# Minibinder designs against a YceI-like protein

The target was the lipid/polyisoprenoid-binding YceI-like domain-containing protein from a Marinimicrobia bacterium.

Target sequence: MKKFVFIALFGTIVSQELEITSSQIVYSGNHPLHAWTGVSTEASGSITYNEDSETGSVRIEVPLSSFDSKLSSRDSNMLYYTEALDYPTVVFQSSKVTVGRASAGIEGKLTFHGVTQPLRVTASFDKKNKIVKGDFSIRLSDFEVERPSLLFVKIDDDIAINFKFEFK

Starting binder sequence: MESLKELAKRLFLEDKDEVKHMFKYGGDPEILEQKLKALTYLYNYLVKNKVKISQEDVDEYHYVVSQ

Structure prediction before any mutation:
């Protein structure tokens, strides 16, 4: 009896869940004739941190329909080429998070267009202001996304992503 | 926030008007083909998910895609 109670008390390790209060994700597309961005503020998910192990977990979900490029025909093309009505959500799930002093190394998998690819991101964080931000890029071809053309030239395969999360 | 059904309907209506305008006043054939693909994709989604579309808009959709 006493050993069981002692083991139970010793084994309590608290992970903290950080509530995301705002998000911004910007994608940047390119073509020889122009560049554009689309902005989402509708990313959601969970972030946890275990202080004892200095590890954490991240799951982020973003509706593709939440990206606004300020041009409706461009957003319609994005939905069509990404098949967003069939694969509506981009999902990132971490497998390893290593937390440093002002940054975190995040390894995980990104699921987009029904295709899952590994992704490694370094995010910076500001504890005082409770902000996490970073950037990465993806290749549309790695996710089997058909690239639209303008004047018979396909858009750039590389899409730059910038993210900023606030939490409490 | 606009739901996926609300967004798809809004984009369908806007794209339908743009295609109609391009048939009436001219437009780049490559862009028109891309818009017709996106328009049909949106329409099929709206029908499959039983999103309400006025008969006038349904008739106009069928008119523009038959051009």
């Amino acid at each position: 009896m006493k050993k069981f109670v002692f083991i139970a008390l010793f084994g309590t390790i608290v992970s903290q869940e950080l509530e995301i209060t705002s998000s911004q994700i910007v994608y940047s597309g390119n073509h020889p004739l122009h560049a554009w961005t689309g902005v989402s503020t509708e990313a959601s998910g969970s972030i946890t941190y275990n202080e004892d192990s200095e590890t954490g977990s991240v799951r982020i979900e973003v509706p593709l329909s939440s990206f606004d490029s300020k041009l409706s025909s461009r957003d319609s093309n994005m939905l069509y080429y990404t098949e967003a009505l069939d694969y509506p959500t981009v999902v990132f799930q971490s497998s390893k998070v290593t937390v440093g002093r002002a940054s975190a190394g995040i390894e995980g998998k990104l699921t987009f267009h029904g295709v899952t690819q590994p992704l490694r991101v370094t995010a910076s964080f500001d504890k005082k202001n409770k902000i996490v931000k970073g950037d990465f890029s993806i290749r549309l071809s790695d996710f089997e996304v058909e690239r639209p053309s303008l004047l018979f030239v396909k858009i750039d395969d590389d899409i730059a992503i910038n993210f900023k999360f606030e939490f409490k | 926030m606009e739901s996926l059904k609300e967004l798809a309907k809004r984009l369908f209506l806007e794209d339908k008007d743009e295609v109609k305008h391009m048939f009436k006043y001219g437009g780049d054939p490559e862009i028109l083909e891309q818009k017709l693909k996106a328009l049909t994709y949106l329409y099929n989604y709206l029908v499959k998910n039983k999103v309400k579309i006025s008969q006038e808009d349904v008739d106009e959709y069928h008119y523009v895609v038959s051009q």

All structures and binding outcomes here were computed, with no measurements behind them.

Design 1. When E18D and Q34L were applied to the starting binder, predicted binding went down. On binder helix 2, Gln34 had hydrogen-bonded to the backbone of target Ser149, whereas the nonpolar Leu34 lay against target Tyr81. Binder Ile31 also left target Leu150. On helix 1, Glu18 had only grazed target Ser72 and Ser73, and the shorter Asp18 made no lasting contact. Neither swap could be blamed alone, and the start remained the running best.

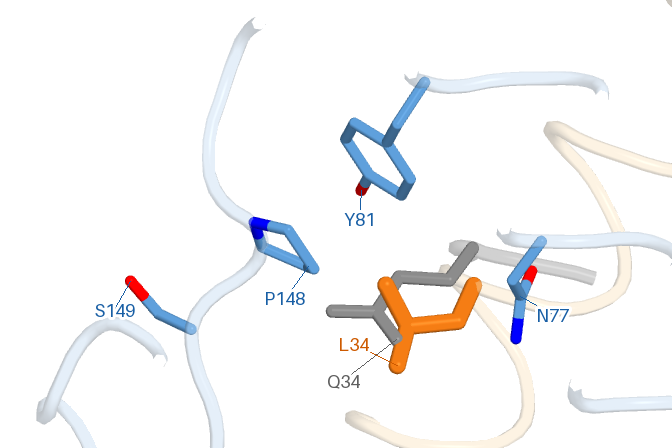
Q34L, with the old side chain in gray, the new one in orange and target Asn77, Tyr81, Pro148 and Ser149 in blue. Only one of the repeated predictions is pictured each time, with dashes for its possible hydrogen bonds; only those that persist from model to model count as bonds in the text.

Design 2. When D15N was modeled, the complex was greatly destabilized. Asp15, on binder helix 1, had hydrogen-bonded to target Ser76, and Asn15 did the same. The swap removed a negative charge with little change in size, but the contacts did not explain so large a loss. Asp15 stayed.

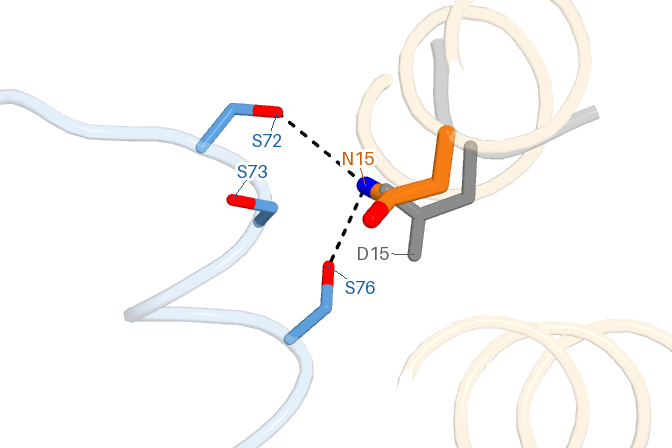
D15N beside target Ser72, Ser73 and Ser76.

Design 3. With Q34M, predicted binding stayed roughly put. Binder Met34 gave up the glutamine's hydrogen bond to the target Ser149 backbone and rested against target Asn77, Tyr81 and Leu150. Packing by the long, flexible side chain may have made up for the missing bond. The swap was not carried forward.

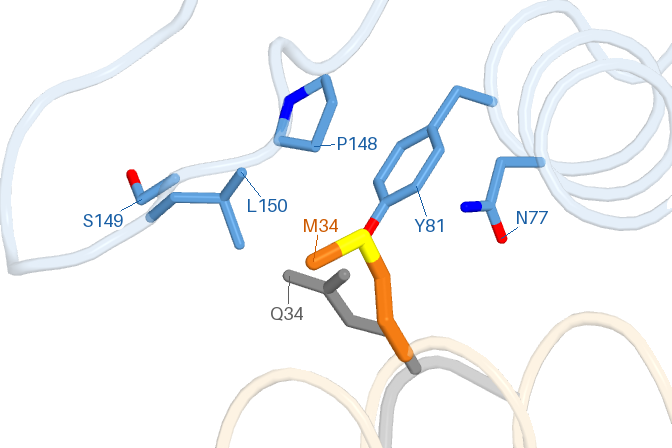
Q34M among target Asn77, Tyr81, Pro148, Ser149 and Leu150.

Design 4. For D15Q, the predicted interface was better than that of the running best. Where binder Asp15 had hydrogen-bonded to target Ser76, Gln15 bonded to target Ser72 and packed against Ser73 and Ser76. Its extra methylene probably let it lie along these serines while still offering a polar tip. Binder Glu30 lost its bond to the target Phe152 backbone, and binder Ala38 lost contact with target Ser76. The D15Q design became the running best.

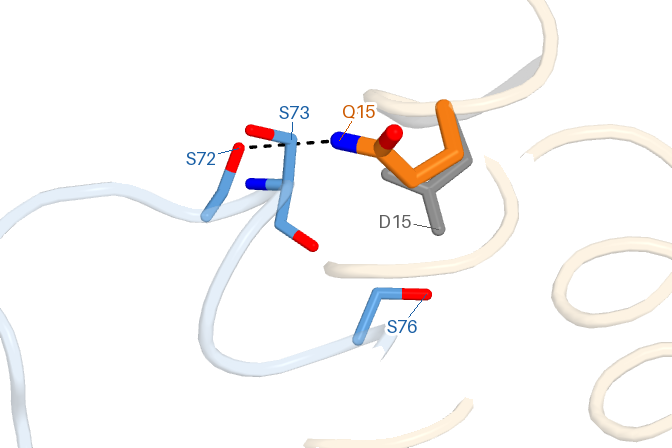
D15Q with target Ser72, Ser73 and Ser76.

Design 5. With A38T, computed binding came out weaker than for the running best. Ala38, on binder helix 2, had touched target Tyr80. Thr38 kept that contact, reached target Ser76 and hydrogen-bonded to Asn77, while binder Lys35 gained a bond to target Ser73. However, binder Gln15 lost its bond to target Ser72, binder Ile31 left target Leu150, and binder Gln34 moved from the target's Ser149 backbone to Tyr81. These shifts apparently cost more than the local gains returned, and the swap was set aside.

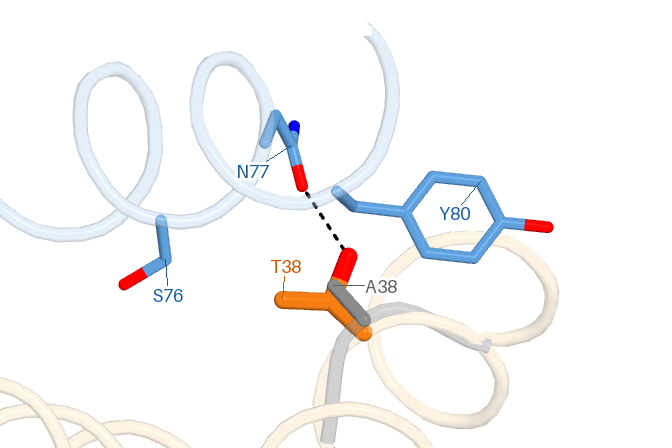
A38T beside target Ser76, Asn77 and Tyr80.

Design 6. Given A8E and E30G, the binder was predicted to bind far worse. It could no longer be placed on the target with confidence. Ala8, on helix 1, had just brushed target Leu85, while Glu30, on helix 2, had packed against target Leu150 and hydrogen-bonded to the Leu151 backbone. A charge near a leucine could have hurt, as could a glycine that removed a side chain and loosened the helix. The effects were not separated, and both swaps were dropped.

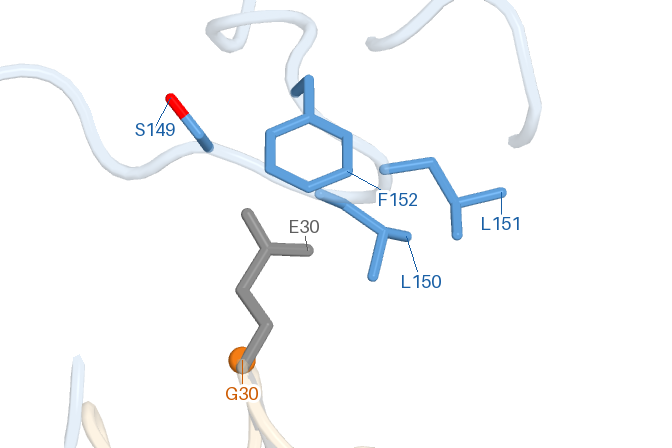
E30G, with the variant laid onto the earlier design's pose, near target Ser149, Leu150, Leu151 and Phe152.

Design 7. When K35D was applied, predicted binding went down. Lys35, on binder helix 2, had only skimmed target Ser73, and Asp35 formed a hydrogen bond to target Asn77. Binder Glu30 regained its bond to the target Phe152 backbone, and binder Ala38 shifted from target Tyr80 to Ser76 and Asn77. Binder Gln15, though, lost its hold on target Ser72 and Ser76, which may have outweighed the new bonds. Lys35 was kept.

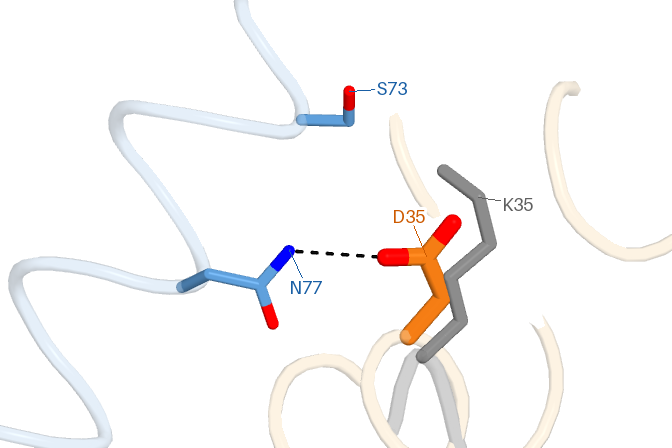
K35D with target Ser73 and Asn77.

Design 8. When Q15N and Q34R were modeled together, the complex was strongly destabilized. No reliable binding position emerged. The binder's Gln15 had engaged target Ser72, Ser73 and Ser76, and its Gln34 the target Ser149 backbone. Asparagine at position 15 had already fared badly in design 2, which made it a plausible cause, but the long, charged arginine could also have contributed. Neither swap was kept.

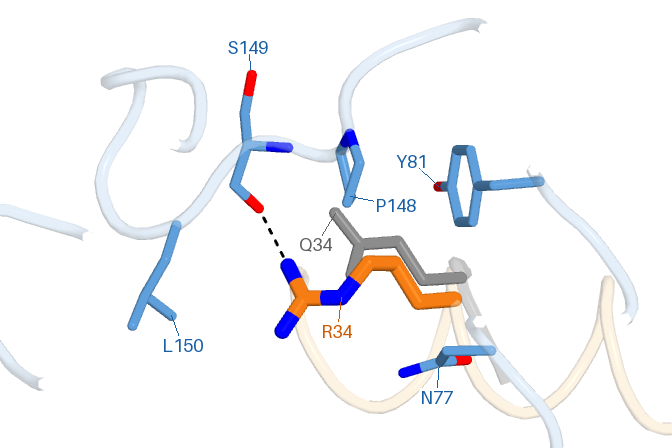
Q34R among target Asn77, Tyr81, Pro148, Ser149 and Leu150.

Design 9. What happened with E30K was that predicted binding fell. Binder Lys30 leaned on target Phe152, replacing the glutamate's contact with target Leu150 and its hydrogen bond to the Leu151 backbone. A carboxylate can accept a bond from a backbone NH and a lysine side chain cannot, which may explain the preference at this loop. Binder Gln34 also lost its bond to target Ser149 and settled against Tyr81. Glu30 stayed.

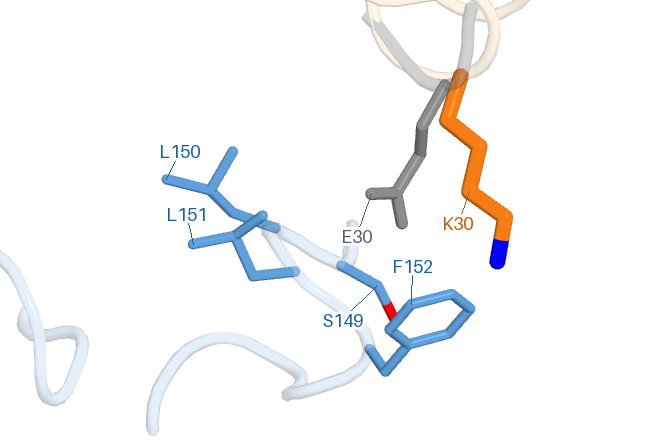
E30K near target Ser149, Leu150, Leu151 and Phe152.

Design 10. For E14S, the predicted interface was far worse than that of the running best. Glu14, on binder helix 1, had hydrogen-bonded to target Ser72, which Ser14 hardly reached. Neighboring Gln15 lost its contacts with target Ser72, Ser73 and Ser76, and new contacts from binder Glu30, Lys35 and Ala38 did not compensate. The long acidic side chain probably helped hold this part of helix 1 against the target, and it was retained.

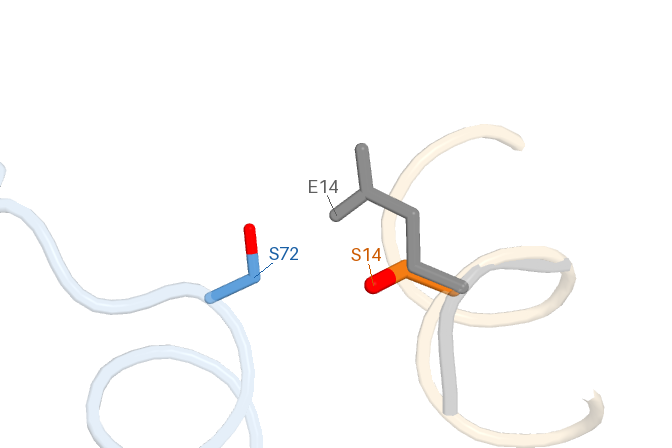
E14S beside target Ser72.

Design 11. With Q15S, computed binding came out much weaker than for the running best. The binder's placement became too uncertain to assign new contacts. Serine remained able to form hydrogen bonds, but was presumably too short to cover target Ser72, Ser73 and Ser76 as binder Gln15 had. The swap was dropped.

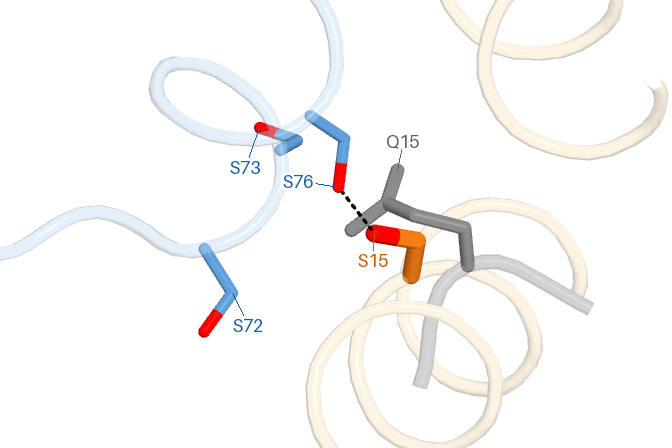
Q15S with target Ser72, Ser73 and Ser76.

Design 12. Given Q15Y, the binder was predicted to bind far worse. Again, no dependable arrangement of the complex was found. Tyrosine offered length and a polar tip, but its rigid ring may not have fitted against the target serines where the flexible glutamine had. Binder Gln15 stayed, having outperformed aspartate, asparagine, serine and tyrosine.

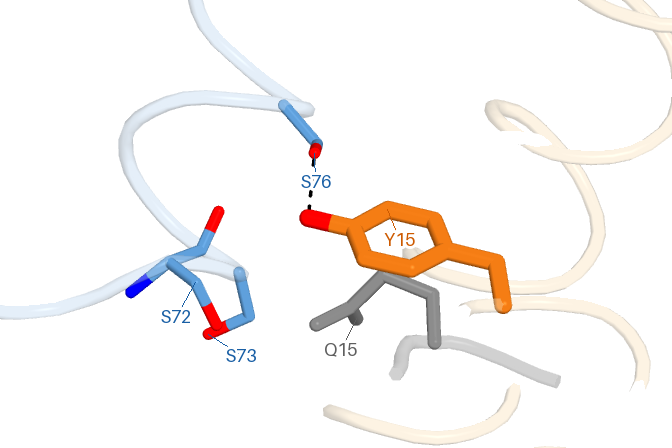
Q15Y beside target Ser72, Ser73 and Ser76.

Design 13. When L11F and I31E were applied, predicted binding went up. On binder helix 1, Leu11 had touched target Ser72 and Ser76, whereas Phe11 lay across target Asp75, Ser76 and Leu79. On helix 2, Glu31 gave up the isoleucine's contact with target Leu150 and found no consistent partner. Binder Gln34 left the target Ser149 backbone to pack against and hydrogen-bond to Tyr81. The ring's reach to the nonpolar Leu79 was a plausible source of the gain, although neither swap was tested alone. Both joined D15Q in the running best.

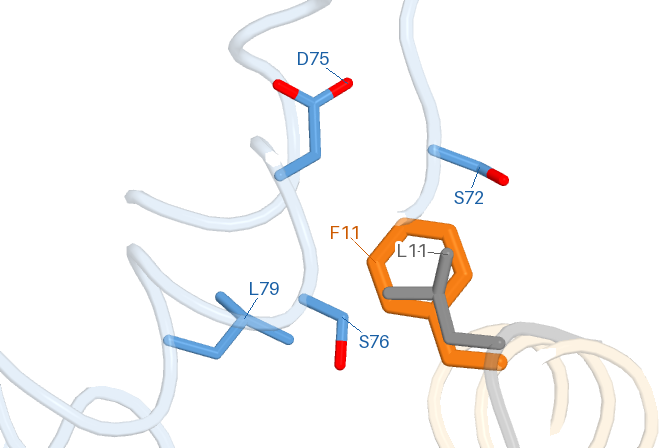
L11F among target Ser72, Asp75, Ser76 and Leu79.

Design 14. When A38T was modeled on this new running best, the complex was stabilized. As in design 5, binder Thr38 kept the alanine's contact with target Tyr80 and added packing against Ser76 and a hydrogen bond to Asn77. This time nothing was lost elsewhere, and binder Phe11 also reached target Ser72. Binder positions 31 and 34 had already let go of target Leu150 and Ser149, so threonine perhaps no longer forced a costly rearrangement. The swap was carried forward.

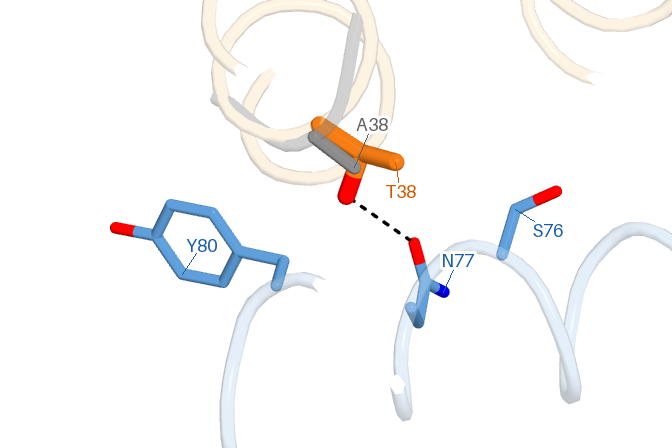
A38T with target Ser76, Asn77 and Tyr80.

Design 15. With M1Q and Y45F, predicted binding stayed about where it was. Met1, in the binder's N-terminal loop, had rested on target Glu42, which Gln1 only brushed. On helix 2, Phe45 packed against target Leu85 just as Tyr45 had, suggesting that the ring mattered more than its hydroxyl. Neither swap was adopted.

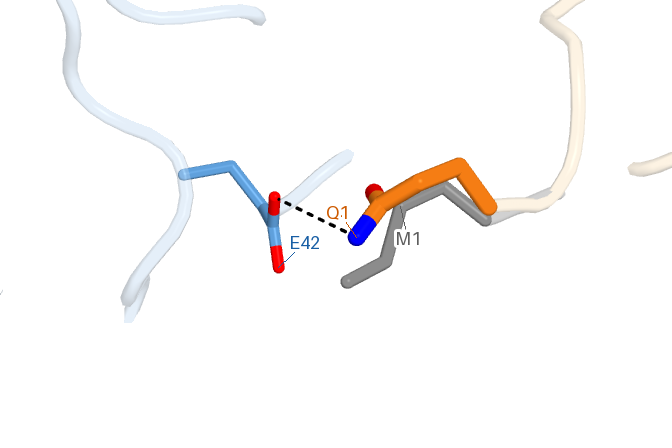
M1Q beside target Glu42.

Design 16. For T38I, the predicted interface was far worse than that of the running best. Binder Ile38 still touched target Ser76, Asn77 and Tyr80, but had no hydroxyl to bond to Asn77. Binder Gln34 picked up a bond to that residue and left target Tyr80. Binder Lys35 lost its bond to target Ser73, and binder Tyr41 came off target Leu79. The larger, nonpolar side chain probably crowded a partly polar site, and Thr38 was kept.

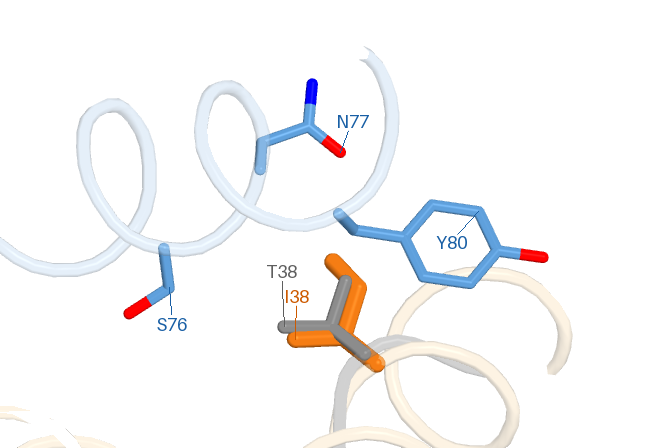
T38I among target Ser76, Asn77 and Tyr80.

The best overall was design 14, which carried L11F, D15Q, I31E and A38T and was predicted to bind far better than the start.

Final binder sequence: MESLKELAKRFFLEQKDEVKHMFKYGGDPEELEQKLKTLTYLYNYLVKNKVKISQEDVDEYHYVVSQ

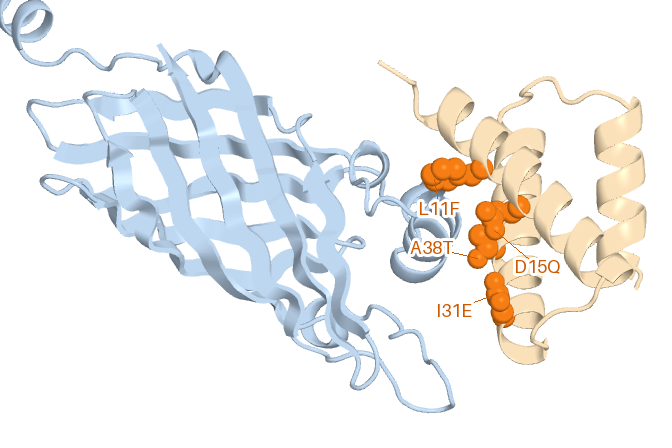
The whole final complex, with the target in pale blue, the binder in pale orange and the side chains that differ from the start as orange spheres.

The predictions favored a binder that met the target's Ser72 to Asp86 stretch with well-fitted polar side chains and aromatic packing. On binder helix 1, that meant a long acidic Glu14 bonded to target Ser72 and a flexible Gln15 against target Ser73 and Ser76. Binder Phe11, favored together with Glu31, extended the packing to target Leu79.

On helix 2, they favored an acceptor such as Glu30 for the target Leu151 backbone and a small, hydroxyl-bearing Thr38 for target Asn77, though threonine helped only once Phe11 and Glu31 were present. Binder Gln34 and Lys35 ended up bonded to target Tyr81 and Ser73, respectively, and methionine had been tolerated at position 34 in the starting design. Binder Tyr41 packed among target Leu79, Tyr80, Glu83 and Leu85, and hydrogen-bonded to Asp86 and the nearby backbone. It looked central but was never varied. Binder Leu4 and an aromatic ring at position 45 also covered target Leu85.

The predictions disfavored serine at binder position 14, shorter or bulkier replacements for Gln15, charge reversal at 30 or 35, and isoleucine at 38. A new hydrogen bond did not improve predicted binding in designs 5 and 7, where established contacts were lost along with it.